A glycine lies in the middle of an exposed helix at this site, leaving a gap among larger side chains, beside a sheet that carries several basic residues. The target is small ribosomal subunit protein bS6 from Tropheryma whipplei, and the binder is an antibody Fv. Every structure and binding effect here is predicted, and nothing has been measured.

Target: MLGSPLREYELLVSLGSEFEPEAESRVRSLFTPVEPEGVTVKHLDVLGIRKFAYEIKGRNDGVCVVVRFLANAGSIAEIGRQMRLTEDVIRTKLLRVGRK

Starting binder: VH: EVQLVESGPALVKPTQTLTLTCSFSGFSLSTIGVGVSWIRQPPGKALEWLALIVGTSKGDYITYSSSLKTRLTISKDTSKSQVVLTMTNMDPVDTATYYCARFIIDDYPDGFNFDLWGRGTLVTVSS VL: QPVLTQPPSASGTPGQRVTISCSGSSSIIEDNSVSWYQQVPGTAPKLLIYGDDERASGVPDRFSGSKSATSASLAISGLQSEDEADYYCAALEDLLTAIVVFGGGTKLTVL

Here is the predicted structure of the unmutated complex.
């Protein structure tokens, strides 16, 4: 049962503000395809609508969601591929939590 | 016996489309987190990243340099162990050595690297 | 687009220790892994360091990497004439976006 190591990540996702009522479900759906690979969402928090410091894709705000999860690097790439297929996402920021 | 070899024309006229092939052996693009990238280097100048194709659990993740993305297409032919780059509307400033390199997403530590490079192929764009 | 900045040149004499810096924003340097490549003139680049500080297979232990919040460093101790080459740092914007950024390169001269 050797596999890629799981690491903890934090993902900040900003969606178009029109998606606020469905923000949690839309963001959680990005992780569903990779859960069989061992990806585990530990925490998902909808922070609400936040203003950007500058305009992004014609927008001055978005609904912000923070996800803490366990994943390997290959599953991160699949989440990236999934996000590129949707027009809902305005911006993302990914951080690895903890020590190397 | 892991290797990559670039092939394509040495000379291209302005406005033509360049097609480059990266032929590789000893690894599979079916492996999650393994990919091929194209990087170029104009004579005497710095490396410039162009494009990436990397395998994921559900498909291929493809990314391009933001300044060149409208001119670039990367694809793979798994049956031939090849990756192909096309670049449209070539100009003399695109004269460079073009490299393909294996892209690895590291399991340990988290990150990436280009652990194997082809020898490169010089493409001159001139009328 | 993110930028990684390297000094255009560096020099040292045989036996000395030389460092080459790679500067960028914390969103690139601190938050992502840095790798380093050596390019001997007329040849393809080769991987030296990955994951900020791990040596690639076959790389002598006199090559080492380190990182702070906004800067990564490649150190070469016991400098040898064959170390004369161009050196590049690289990073992803992040694993999710998978956009690669190279530094501008540093030409190391061994005096």
């Amino acid at each position: 049962m050797l596999g890629s190591p799981l690491r903890e990540y934090e993902l900040l996702v900003s969606l178009g503000s029109e998606f606020e009522p469905e923000a949690e479900s839309r963001v959680r759906s990005l992780f569903t395809p990779v859960e069989p690979e061992g990806v585990t969402v530990k925490h998902l928090d909808v922070l609400g609508i936040r203003k950007f410091a500058y305009e992004i894709k014609g927008r001055n705000d978005g609904v912000c969601v923070v996800v803490r999860f366990l994943a390997n690097a290959g599953s991160i790439a699949e989440i990236g591929r999934q996000m590129r297929l949707t027009e809902d996402v305005i911006r993302t920021k990914l951080l690895r939590v903890g020590r190397k | 016996e892991v290797q990559l070899v670039e092939s394509g024309p040495a000379l291209v006229k302005p406005t033509q489309t360049l097609t480059l092939t990266c032929s590789f052996s000893g690894f599979s693009l079916s492996t999650i987190g393994v990919g091929v990238s194209w990087i170029r280097q104009p004579p005497g100048k710095a490396l410039e990243w162009l494009a990436l194709i990397v395998g994921t659990s559900k498909g291929d993740y493809i990314t391009y340099s933001s300044s060149l993305k409208t001119r670039l297409t990367i694809s793979k032919d798994t049956s031939k162990s090849q990756v192909v780059l096309t670049m449209t509307n070539m100009d003399p400033v695109d004269t460079a050595t073009y490299y393909c390199a294996r892209f690895i997403i590291d399991d340990y530590p988290d990150g990436f690297n280009f652990d194997l490079w082809g020898r490169g192929t010089l493409v001159t764009v001139s009328s | 687009q993110p930028v990684l900045t390297q000094p255009p040149s560096a020099s040292g004499t045989p036996g000395q220790r030389v460092t080459i810096s790679c500067s960028g924003s914390s969103s690139i340097i601190e938050d992502n892994s840095v790798s380093w490549y050596q390019q001997v003139p007329g040849t393809a680049p080769k991987l030296l360091i990955y994951g900020d500080d791990e040596r690639a297979s076959g790389v002598p232990d006199r090559f080492s990497g380190s990182k702070s919040a906004t800067s990564a460093s490649l150190a070469i101790s016991g400098l040898q004439s064959e170390d004369e080459a161009d050196y590049y740092c690289a990073a992803l914007e992040d694993l999710l976006t998978a956009i690669v950024v190279f530094g501008g390169g540093t030409k190391l001269t061994v005096l």

HC and LC mark the binder's heavy and light chains, each numbered sequentially. Residues without a prefix, such as that glycine, Gly80, belong to the target. Each step mutates the baseline, the best design so far.

## Step 1: Three loops

HC I32T changes a CDR-H1 residue resting on Gly74, HC Y108E a CDR-H3 residue grazing Pro5 and Arg7, and LC E30G a CDR-L1 residue without steady contact. Against the baseline, predicted binding is stronger, and all three are kept. HC Thr32 stays on Gly74, LC Gly30 brushes Lys100, and HC Glu108 forms a salt bridge with Arg7, though HC Ile105 loosens from Ala73. Charge pairing may help, but no mutation is tested alone.

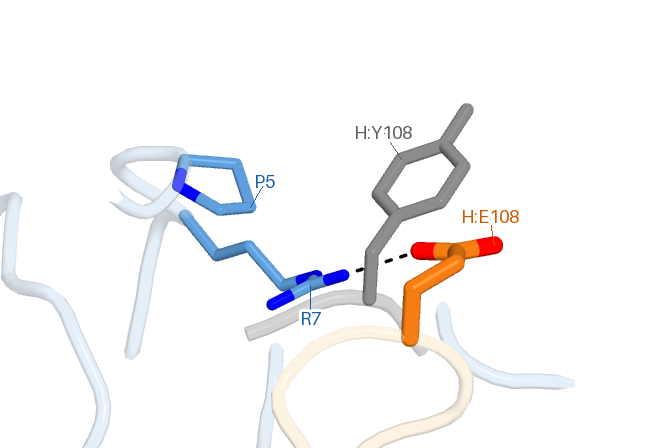
HC Y108E near Pro5 and Arg7, with the old side chain gray, the new one orange and target residues blue. The close-ups each come from a single predicted structure, whose polar contacts are dashed; the discussion ignores those that don't recur across predictions.

## Step 2: LC 98

LC A98L enlarges a CDR-L3 residue with no steady target contact. The complex is predicted to form less readily, so the alanine stays. The leucine makes no steady contact either, but LC Asp94 loses Leu94, LC Leu96 loses Leu11, and LC Thr97 loses its backbone hydrogen bond to Arg84. The added bulk probably shifts the loop.

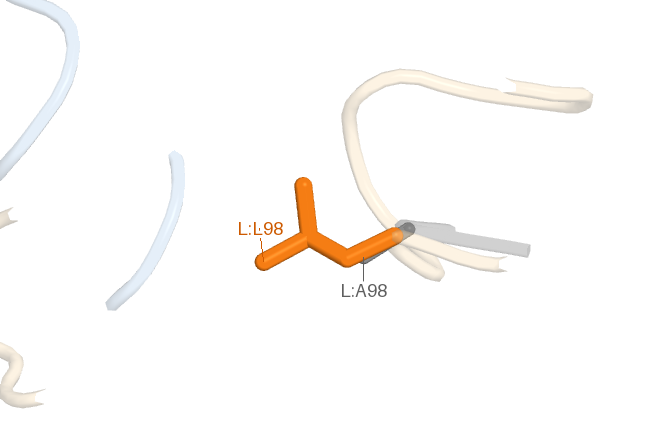
LC A98L, with no target residue close enough to draw.

## Step 3: LC 96

LC L96K replaces a CDR-L3 leucine nestled among Leu11, Ile76, Ile79, Gly80, Met83, Thr92 and Leu94. The predicted effect is highly unfavorable, and the mutation is dropped. No reliable pose emerges, plausibly because this largely nonpolar pocket cannot compensate a buried charge.

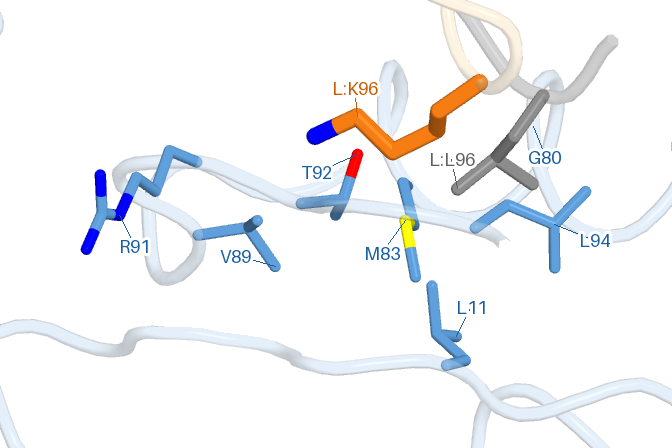
LC L96K laid onto the earlier pose, with Leu11, Gly80, Met83, Thr92 and Leu94.

## Step 4: Along the sheet

HC D110E lengthens an aspartate paired with Arg96 and Arg99, LC S33Y enlarges a serine skimming Arg99, and LC D94K reverses a charge lying against Leu94. With these, we expect much looser binding, so the baseline stands. The model cannot place the binder with confidence. Lysine may be unwelcome near this basic surface, but the causes cannot be separated.

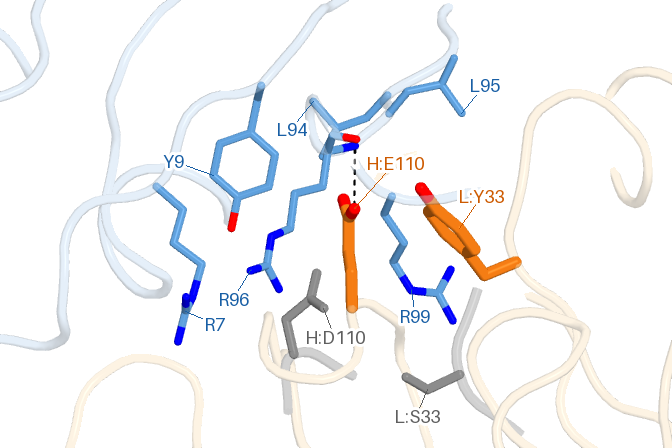
HC D110E and LC S33Y near Arg7, Tyr9, Arg96 and Arg99.

## Step 5: CDR-H2 and CDR-H3

HC K58G removes a side chain touching Pro33 and Glu78, and HC I105L reshapes one grazing Ala73 and Ala77. HC G55S and HC P109L alter residues without steady contacts. The set renders the binder stickier in the model and becomes the baseline.

The HC Gly58 backbone hydrogen-bonds to Glu78 and Arg81, and HC Leu105 settles on Ala73, while HC Ser55 and HC Leu109 hold no steady contact. HC Asp107 gains a bond to the Gly74 backbone. HC Asp110 bonds to Tyr9, gives up Arg99 and takes over the Arg7 salt bridge from HC Glu108, and LC Ser27 loses its bond to Lys93. Both loops may fit the helix better, though the credit is shared.

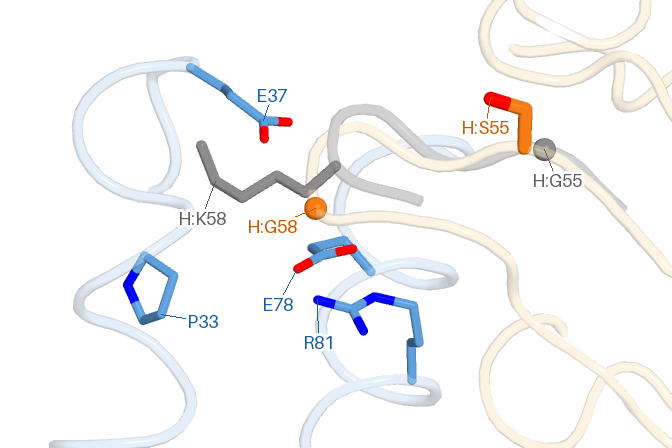
HC K58G and HC G55S near Pro33, Glu37, Glu78 and Arg81.

## Step 6: Helix and sheet contacts

HC G58P alters the glycine bonded to Glu78 and Arg81, and HC Y61R the tyrosine lying across Ala77, Gly80, Arg81 and Arg84. LC D31L and LC D94G change residues meeting Arg99 and Leu94, respectively. Predicted binding is far weaker than the baseline's, and none is kept. The pose becomes uncertain. Proline lacks a backbone NH, and arginine would face other arginines, so either could contribute.

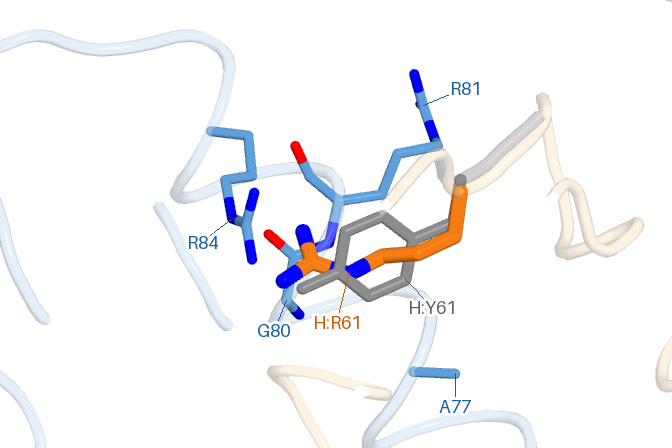
HC Y61R laid onto the earlier pose, with Ala77, Gly80, Arg81 and Arg84.

## Step 7: HC 111

HC G111S adds a small side chain at a CDR-H3 position with no steady contact. Upon this mutation, the modelled complex forms more readily, and the baseline advances. The serine itself stays off the target. HC Glu108 replaces HC Asp107 at Ser4, and HC Asp107 loses a bond to Ala73, while HC Asp110 gains Asn72 and loses its Arg96 salt bridge. Serine may restrict the loop to a more suitable shape.

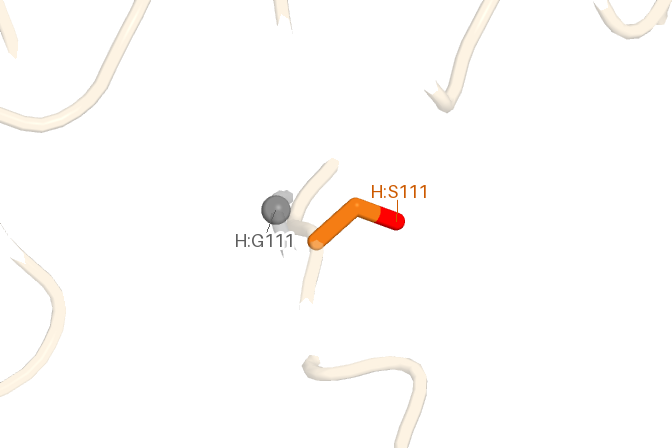
HC G111S, with no target residue near enough to show.

## Step 8: HC 56

HC T56N replaces a CDR-H2 threonine that sits against Ala77 and Glu78 and hydrogen-bonds to the latter. The computed effect is strongly unfavorable, so threonine remains. No dependable pose is found. Asparagine is also polar, but probably cannot reproduce the compact fit of a methyl and a hydroxyl.

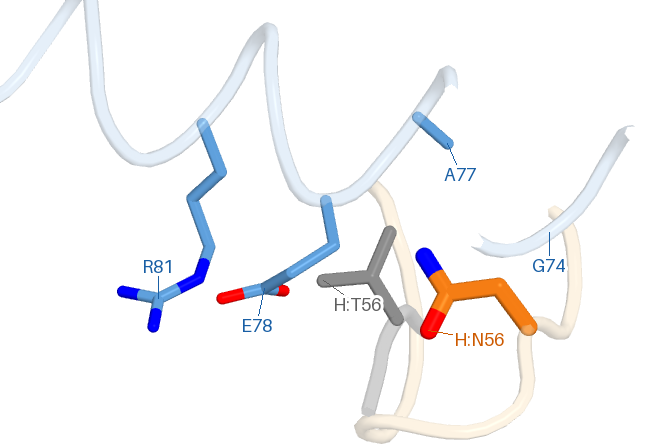
HC T56N near Gly74, Ala77, Glu78 and Arg81.

## Step 9: LC 95

LC L95M swaps a CDR-L3 leucine touching Tyr9, Ala73 and Ile76. If we introduce it, the model shows much looser binding, and it is set aside. Methionine keeps Ala73 and Ile76 but misses Tyr9. CDR-H3 reverts in part, with HC Glu108 leaving Ser4 and HC Asp110 trading Arg7 for Arg96. Leucine's branched shape may support both loops' placement.

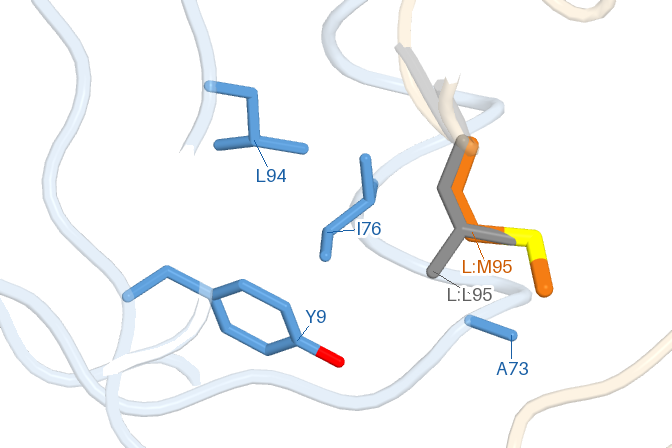
LC L95M near Tyr9, Ala73, Ile76 and Leu94.

## Step 10: Polar contacts and LC 95

HC S57T alters the serine bonded to Glu37, HC D107G the aspartate at Asn72 and Gly74, and HC E108R the glutamate at Ser4 and Arg7. LC L95I reshapes the leucine on Tyr9, Ala73 and Ile76. Together they leave the binder far less sticky in the prediction and are discarded. There is no trustworthy pose. Lost hydrogen bonds and repulsion from Arg7 are possible causes, neither isolated.

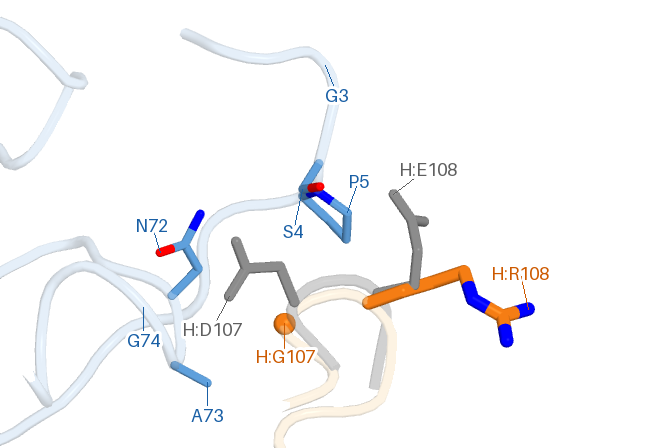
HC D107G and HC E108R laid onto the earlier pose, with Ser4, Pro5, Asn72, Ala73 and Gly74.

## Step 11: LC 94

LC D94F puts a ring in place of the aspartate against Leu94. Relative to the baseline, predicted binding is far weaker, so aspartate stays. The binder finds no convincing pose. Despite its nonpolar neighbor, aspartate may be needed to shape CDR-L3, which would also fit the earlier sets containing lysine and glycine here.

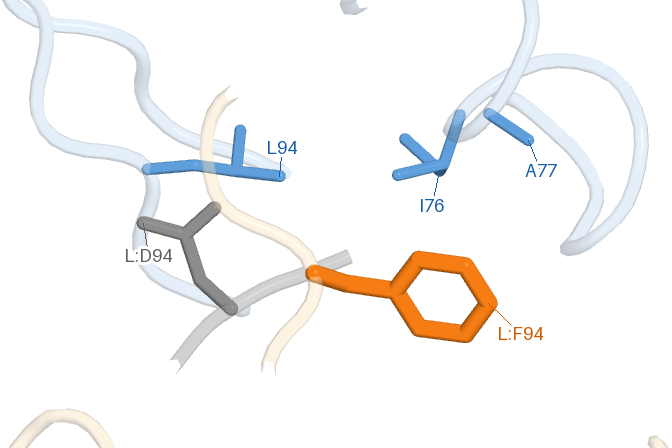
LC D94F near Ile76, Ala77 and Leu94.

## Step 12: LC 27

LC S27D adds a charge to a CDR-L1 position just brushing Lys93. The complex is predicted to form about as readily, and the baseline is unchanged. The aspartate does form a salt bridge with Lys93, but at the interface's edge this may only repay the cost of shedding water.

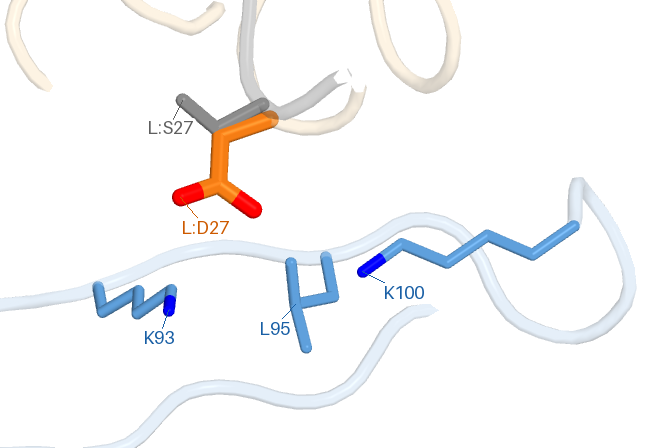
LC S27D near Lys93, Leu95 and Lys100.

## Step 13: Around the start of the helix

HC T56Y enlarges the threonine on Ala77 and Glu78, and HC L105V shortens the leucine on Ala73. HC D110T replaces the aspartate engaging Arg7, Tyr9, Asn72 and Ala73, while LC S26A changes a residue without steady contact. The predicted effect is highly unfavorable, and all are dropped. No pose is credible. Crowding at the helix or losing the Arg7 charge pair could be responsible.

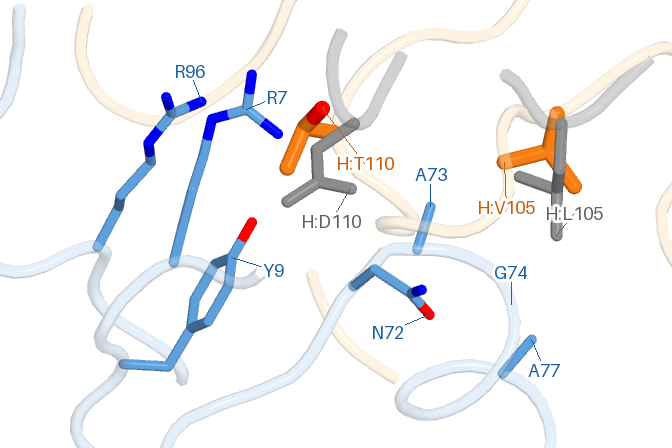
HC D110T and HC L105V laid onto the earlier pose, with Arg7, Tyr9, Asn72, Ala73 and Arg96.

## Step 14: A ring at LC 95

LC L95F makes the contact with Tyr9, Ala73 and Ile76 aromatic. With it, we expect much looser binding, and leucine is retained. The model settles on no clear pose. Taken with methionine, this suggests that shape matters here beyond hydrophobicity.

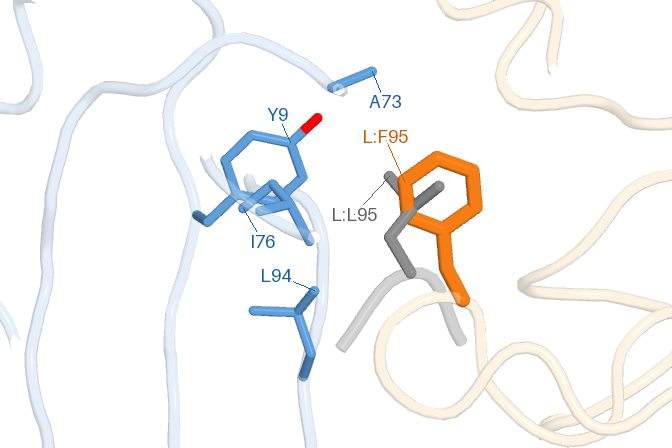
LC L95F beside Tyr9, Ala73, Ile76 and Leu94.

## Step 15: A ring at LC 96

LC L96Y replaces the leucine among Ile76, Ile79, Gly80, Met83 and Thr92. It renders the modelled binder far less sticky and is not kept. As with lysine, the pose is unresolved. Both residues are longer and polar at the tip, which this pocket seems not to accommodate.

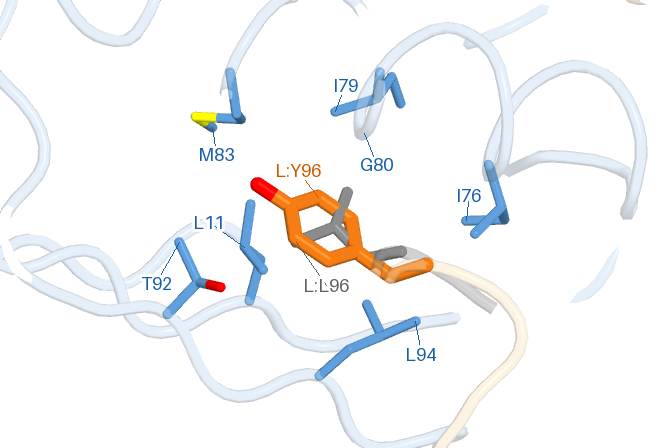
LC L96Y among Leu11, Ile76, Ile79, Gly80, Met83, Thr92 and Leu94.

## Step 16: CDR-H2 and LC 30

HC S57W and HC G58W enlarge the residues bonded to Glu37 and to Glu78 and Arg81, respectively. LC G30D changes a glycine grazing Arg99. Predicted binding is far weaker than the baseline's, so the set is dropped. No reliable placement results. Adjacent tryptophans may crowd the loop off the helix, though neither is tested alone.

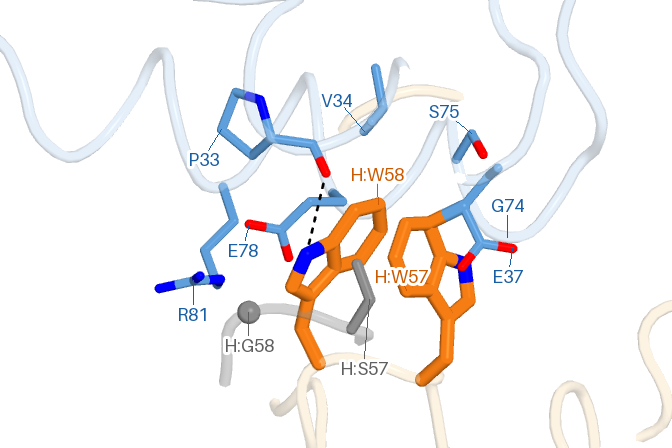
HC G58W and HC S57W near Pro33, Glu37, Glu78 and Arg81.

## Step 17: HC 109

HC L109G removes a CDR-H3 side chain that only skims Arg7 and Arg96. The complex is predicted to form much less readily, and leucine stays. The glycine backbone bonds to Tyr9, HC Glu108 pairs with Arg7, and HC Thr32 meets Gly74. However, HC Asp107 loses Asn72 and Gly74, and HC Tyr61 loses Ala77. A more flexible loop may sacrifice its hold on the helix.

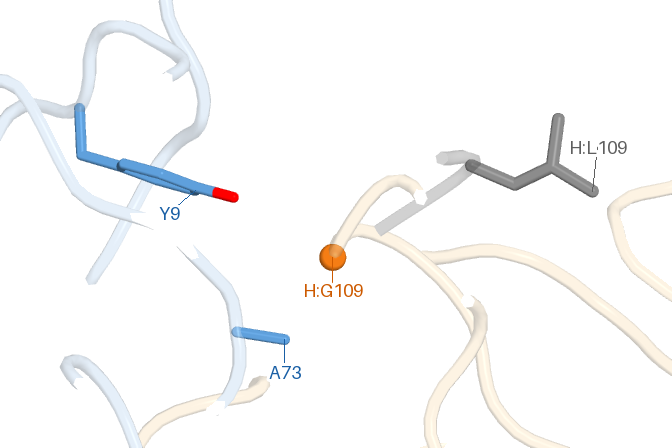
HC L109G near Tyr9 and Ala73, with the old binder laid onto the new pose.

## Step 18: CDR-H3 and CDR-L1

HC L105V shortens the leucine on Ala73, and HC D107Y replaces the aspartate at Asn72 and Gly74. LC G30S and LC D31N alter residues lightly touching Arg99, the latter also Leu94, Leu95 and Arg96. The computed effect is strongly unfavorable, and the baseline holds.

HC Val105 only grazes Ala73, and HC Tyr107 rests on Ala73 and Gly74 without the hydrogen bond. LC Ser30 brushes Arg99 and Lys100, and LC Asn31 meets Leu95. HC Asp110 regains Arg96, but HC Glu108 loses Ser4 and HC Tyr61 loses Ala77. The new packing apparently cannot offset these losses.

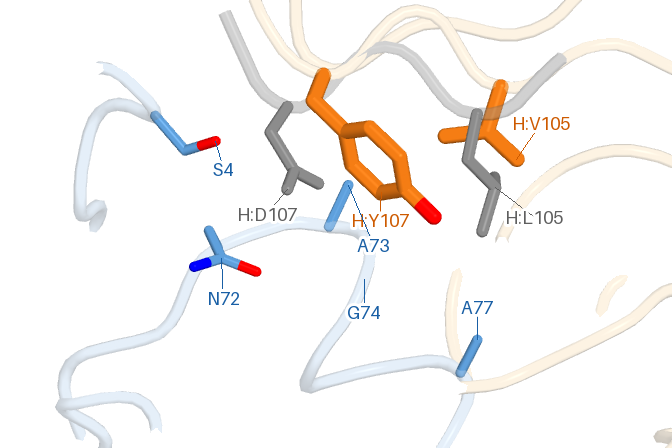
HC D107Y and HC L105V near Ser4, Asn72, Ala73, Gly74 and Ala77.

## What the target favors

The best design comes from step 7 and carries HC I32T, G55S, K58G, I105L, Y108E, P109L and G111S, plus LC E30G. It is predicted to bind far better than the start, with a confidently modelled interface.

Final binder: VH: EVQLVESGPALVKPTQTLTLTCSFSGFSLSTTGVGVSWIRQPPGKALEWLALIVSTSGGDYITYSSSLKTRLTISKDTSKSQVVLTMTNMDPVDTATYYCARFILDDELDSFNFDLWGRGTLVTVSS VL: QPVLTQPPSASGTPGQRVTISCSGSSSIIGDNSVSWYQQVPGTAPKLLIYGDDERASGVPDRFSGSKSATSASLAISGLQSEDEADYYCAALEDLLTAIVVFGGGTKLTVL

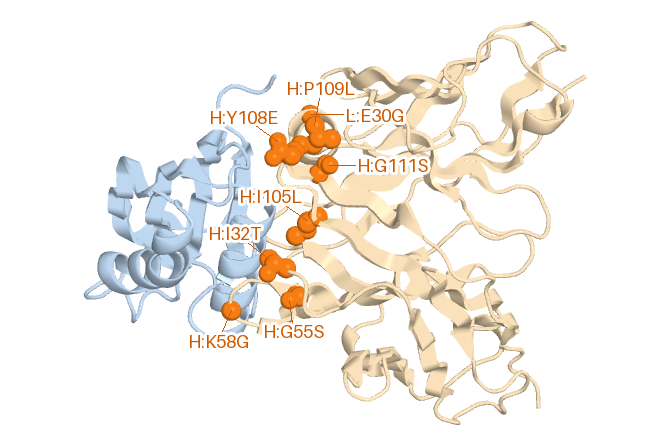
The final complex, with the target pale blue, the binder pale orange and side chains differing from the start as orange spheres.

The predictions favor leucine at LC 96 in the pocket by Gly80, leucine at LC 95 against Tyr9, Ala73 and Ile76, and aspartate at LC 94. Along the helix, they favor compact HC Thr56 at Glu78. The evidence for HC Ser57, HC Gly58 and the broad ring of HC Tyr61 comes only from contacts and combined mutations.

In CDR-H3, the favored arrangement has leucine at HC 105 and acidic residues at HC 107, 108 and 110, bonding to Gly74, Ser4, Arg7 and Tyr9, though none is tested singly. HC Leu109 and HC Ser111 each beat glycine despite little direct contact, probably by shaping the loop.

The predictions argue against rings at LC 94 to 96, charge in the pocket, extra bulk at LC 98, and even mild substitutions at HC 56 or LC 95. An added salt bridge to Lys93 offers no evident gain.